Researcher: The target is acyl-CoA-binding protein from Cymbomonas tetramitiformis: MTSIQEEFDKACQDAKKLPSSLPNEDRLYFYSHFKQATEGDISAPRPGMLDFTGKAKWDAWNQLKGMDKNDAMTKYLEKFRPMKDSCTE

The starting design is a 71-residue minibinder: SNPNSAADEQYEGEEFNIKIAIDAIRKFLRRVLGGGGDDEEDLDDETAEIVRKARAQLRYYEELLERLKAQ

How does it sit?

Modeller: On helix 1, Y11 nestles against target F30, Y31 and F34. On helix 2, F16 lies against target R27, Y31 and K57. Binder A24, I25 and F28, with A54 and Q57 from helix 3, surround target F52. All structures and binding effects here are predictions, not laboratory measurements.

Researcher: Can you tell me whether E15A/N17H improves affinity?

Modeller: No, predicted affinity drops, so the starting design remains our reference. Binder E15 only grazed target S20. H17 keeps the asparagine's contacts with target T53 but loses its hydrogen bond to target K57, and the pose shifts. That missing bond may be the cost.

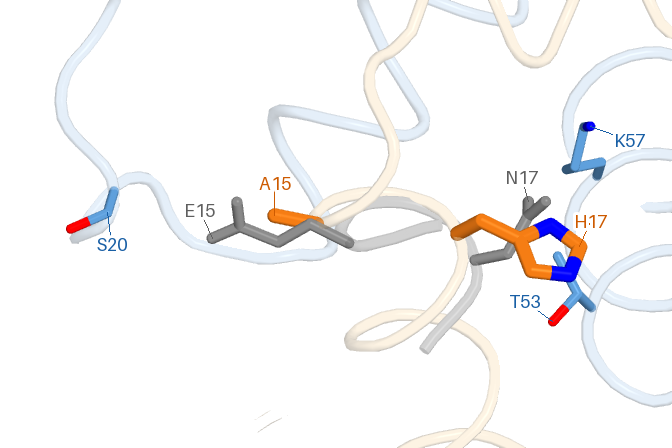
N17H and E15A near target S20, T53 and K57, with old side chains gray, new ones orange and target residues blue. These views use one predicted model apiece and draw its polar contacts as dashes; the text follows the consensus of the predictions, so the two can differ.

Researcher: Tighter or looser binding after E12Q/A21L/K53L/Q57A?

Modeller: Much looser, as modelled, with no reliable pose. Glutamine cannot make binder E12's salt bridge to target K57, nor alanine Q57's hydrogen bond to the backbone of target L50. Either could matter, as could the new leucines.

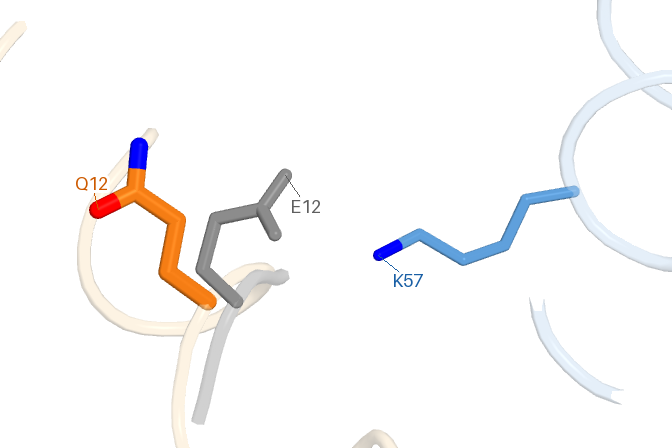
E12Q with target K57.

Researcher: What's the binding outcome of D8R/Q10L?

Modeller: A predicted improvement, making this the reference. Binder position 8 still rests on target F34, but its salt bridge switches from target K35 to E39. L10 leaves target K16 for A15, a nonpolar partner suited to leucine. Helix 1 also gains contacts with target D9, C12 and Q13, which may outweigh binder E12 losing its salt bridge.

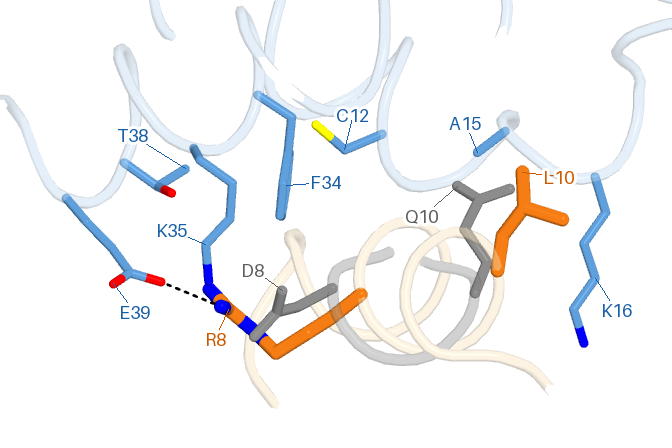
D8R and Q10L with target A15, K16, F34, K35 and E39.

Researcher: Does P3A/K19I/I50N/K53E improve affinity?

Modeller: Yes, computed affinity improves, and all four carry forward. I19 gives up the lysine's hydrogen bonds but still packs against target R27, now without a like charge, which plausibly helps. Binder A3 stays on target D9, while N50 and E53 touch target L50. Binder D23 gains a hydrogen bond to target N24, and R8 loses its salt bridge.

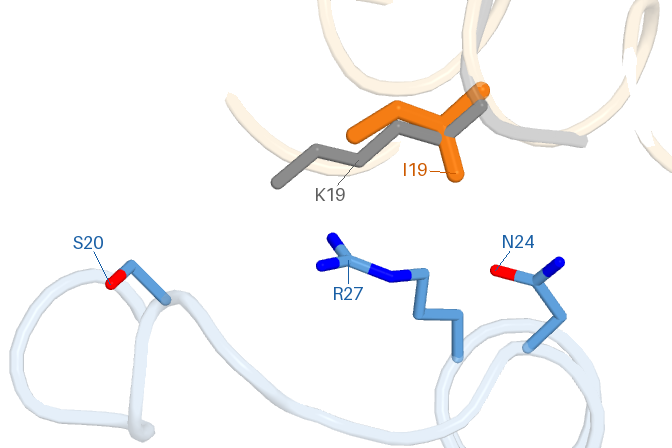
K19I with target S20, N24 and R27.

Researcher: Tighter or looser with A7F/R8Y/F16T/F28P?

Modeller: Far looser in the prediction, and the pose is uncertain. Binder A7 fitted against target C12 and F34, where phenylalanine may be too big. The variant also removes two interface rings, F16 and F28, and puts proline in a helix, so the blame cannot be assigned.

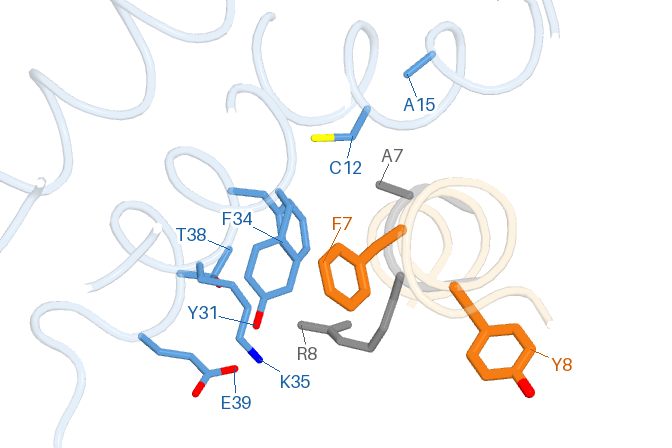
A7F and R8Y with target C12, Y31, F34, K35 and E39.

Researcher: What comes of A3Y/I25S/F28L?

Modeller: A reduction in predicted binding. Binder Y3 reaches target Q13 as well as D9, and R8 regains its salt bridge. However, S25 hardly reaches target F52, and L28 loses target M49. Thinner cover over this hydrophobic patch is a likely cause.

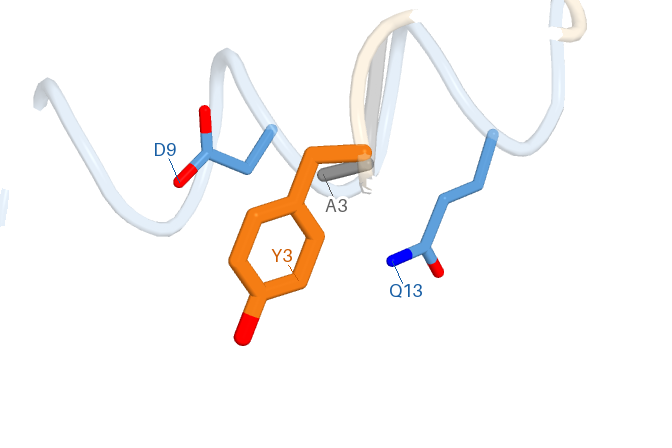
A3Y with target D9 and Q13.

Researcher: Is affinity improved by I25E/A54M?

Modeller: No, predicted affinity drops sharply. Binder M54 still meets target F52, but E25 largely loses it, and helix 1 sheds contacts with target C12, Q13 and F34. A charge beside that ring, or crowding by methionine, may disturb the whole fit.

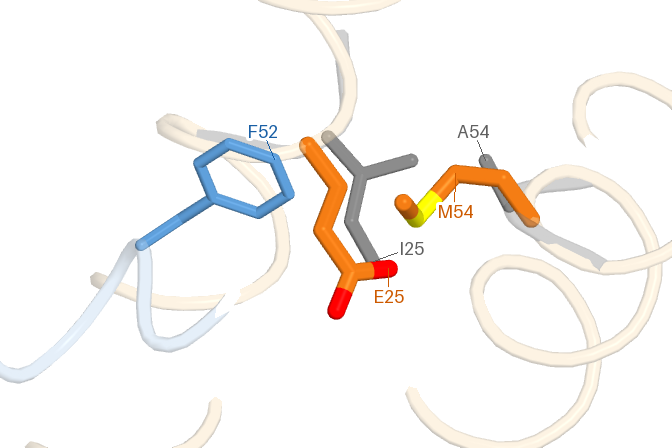
A54M and I25E with target F52, the old binder laid onto the new pose.

Researcher: Tighter or looser after E15L/I18V/A21G?

Modeller: Tighter, as computed, and this becomes the reference. Binder positions 15 and 18 have no consistent target contact before or after, G21 only brushes target T53, and binder I20 stops packing there. The contacts don't explain the gain.

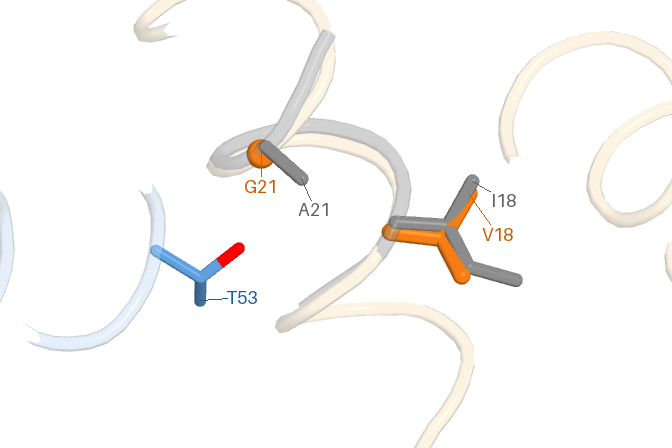
A21G and I18V with target T53.

Researcher: What's the outcome of D39N/D45P?

Modeller: No meaningful predicted shift, so the reference stands. Binder position 39 is in a loop and 45 in helix 3, and neither engages the target in either form.

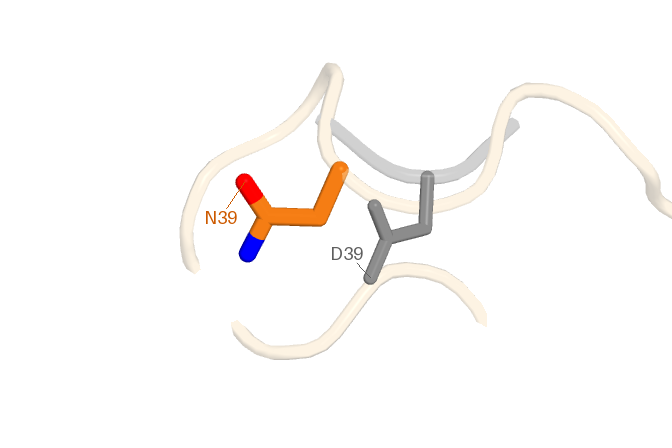
D39N, with no target residue close enough to draw.

Researcher: Does E14P/D39N/D42G raise affinity?

Modeller: No, modelled affinity is steady. These positions, in helix 2 and the loop, have no lasting hold on the target. Binder Y11 loses a backbone hydrogen bond to target K57, apparently at little cost.

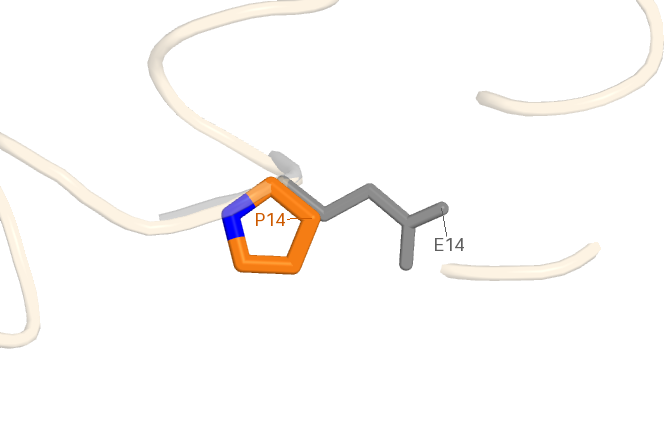
E14P, with no target residue within drawing range.

Researcher: Tighter or looser with N4L/A24S/F28W/E53Q?

Modeller: Neither, really, in the prediction. Binder L4 adds target C12 and T38 to its F34 contact. S24 and Q53 keep their partners, and W28 spans target M49 and F52 as phenylalanine did. Binder Q57 slips off target F52 and Y11 loses its bond to target K57, so gains and losses may cancel.

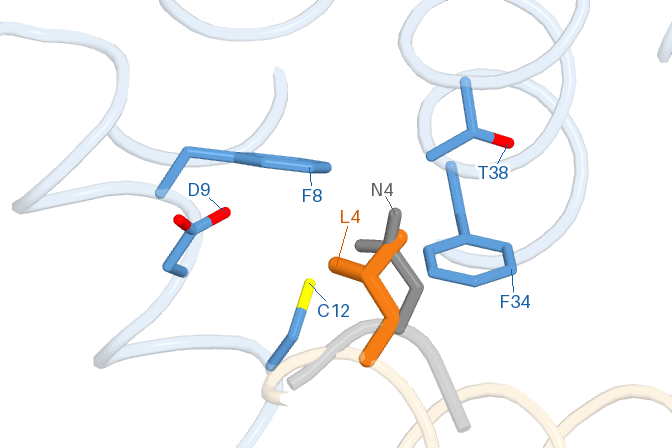
N4L with target F8, D9, C12, F34 and T38.

Researcher: How does binding respond to D39N/E40T?

Modeller: No real shift is predicted. Two acidic side chains leave the binder's loop, but neither had a steady target partner, and their replacements find none.

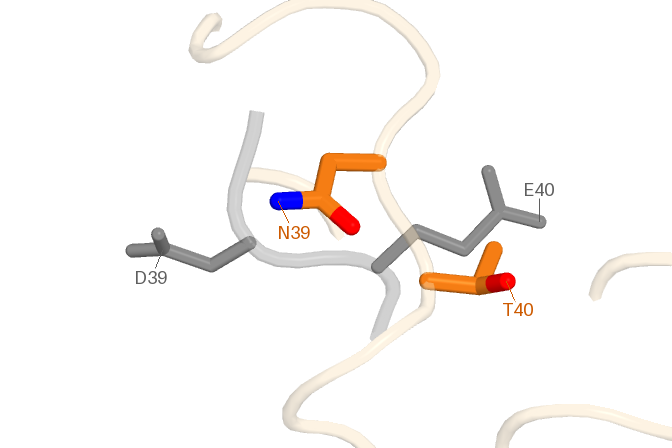
D39N and E40T, the old binder laid onto the new pose, with no target residue close enough to draw.

Researcher: Can you tell me whether A3V/R8H/L10E/A24I improves affinity?

Modeller: No, computed affinity falls steeply. Binder V3 and H8 keep their packing partners, but E10 moves from target A15 to K16, and the larger I24 reaches target A56 as well as F52. Binder A7 loses target C12 and Y11 stops packing on target Y76. Despite new contacts elsewhere, helix 1 seems less well seated.

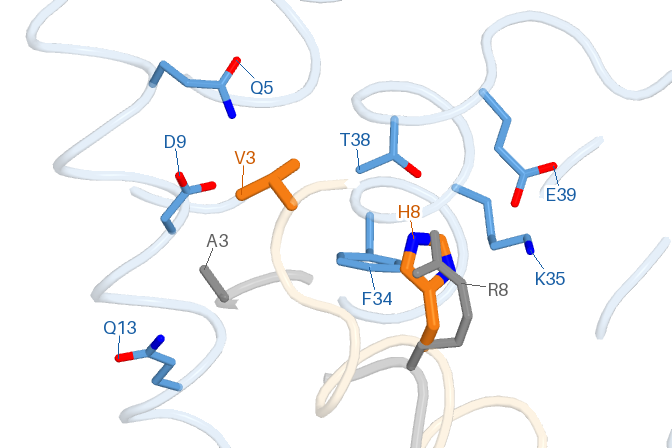
R8H and A3V with target D9, Q13, F34, K35 and E39.

Researcher: Tighter or looser after S5A/E63R?

Modeller: Neither, by the prediction. Binder positions 5 and 63, in helices 1 and 3, make no regular target contact, which probably explains why even a charge reversal passes unnoticed.

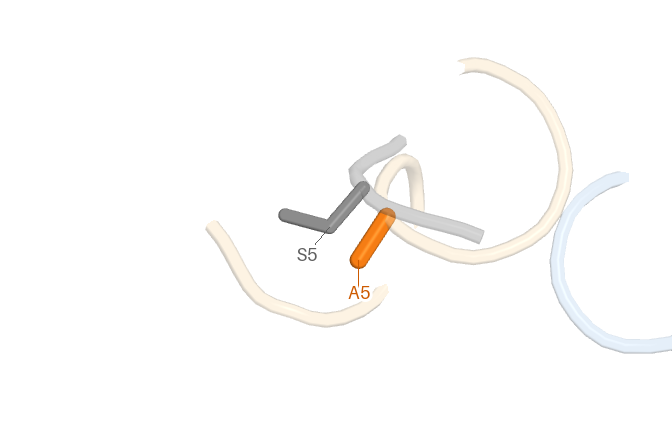
S5A, with no target residue near enough to show.

Researcher: What's the binding outcome of A7E/Y11T/E53D?

Modeller: A large predicted reduction. Binder Y11 packed against target F30, Y31, F34 and Y76, and hydrogen-bonded to the last. Threonine is too short to do that and merely skims other residues. E7 loses target C12 and F34, D53 scarcely reaches target L50, and the pose shifts. Losing the tyrosine is a strong suspect, though it isn't changed alone.

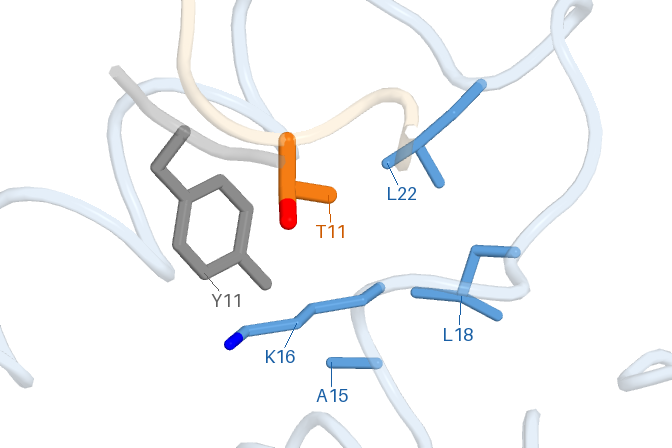
Y11T with target A15, K16, L18 and L22, the old binder laid onto the new pose.

Researcher: Does I25L/F28D improve affinity?

Modeller: No, predicted affinity drops. Both binder residues still touch target F52, but D28 loses target M49, and binder N50 loses target L50. A small, charged aspartate is probably a poor substitute for a ring on this greasy surface.

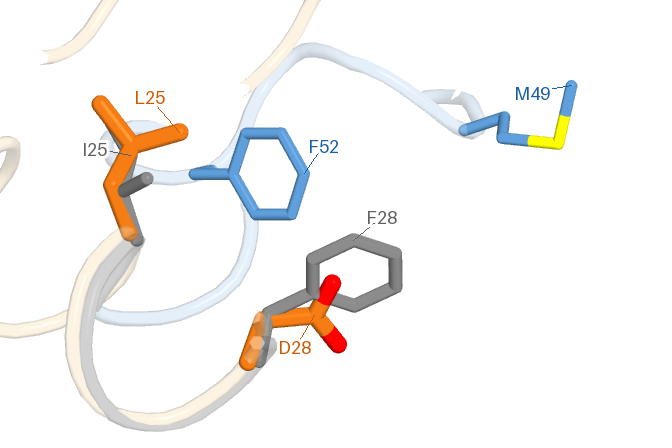
F28D and I25L with target M49 and F52.

Researcher: Which design comes out best overall?

Modeller: The one combining D8R/Q10L, P3A/K19I/I50N/K53E and E15L/I18V/A21G. It is predicted to bind far better than the start, with a confidently modelled interface: SNANSAARELYEGELFNVIIGIDAIRKFLRRVLGGGGDDEEDLDDETAENVREARAQLRYYEELLERLKAQ

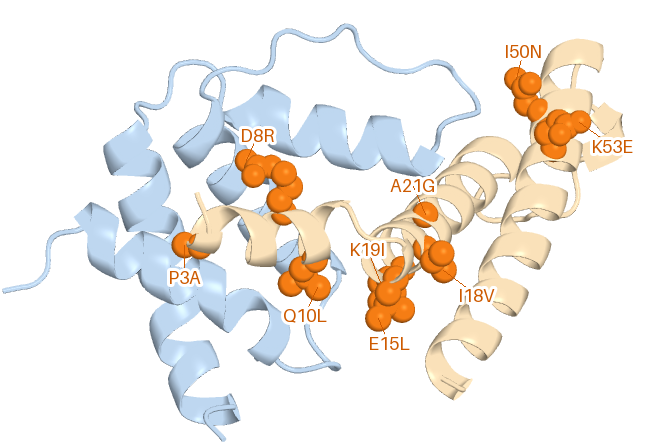
The final complex, target pale blue and binder pale orange, with side chains that differ from the start as orange spheres.

Researcher: What does this target want from a binder?

Modeller: The predictions favor covering two hydrophobic patches, though substitutions came in groups, so individual preferences are inferences. At the aromatic patch around target Y31 and F34, they favor tyrosine at binder position 11, a small alanine at 7 and phenylalanine at 16, with leucine at 10 against target A15. Nearby, they favor an uncharged residue at binder position 19 beside target R27, and asparagine at 17 to hydrogen-bond with target T53 and K57.

Around target M49, L50 and F52, they favor isoleucine at binder position 25, an aromatic ring at 28, small residues at 24 and 54, and glutamine at 57 to reach the target's backbone. Avoid charges at binder positions 7, 25 and 28, and shrinking the aromatic side chains. Changes at the loop positions tried make little predicted difference.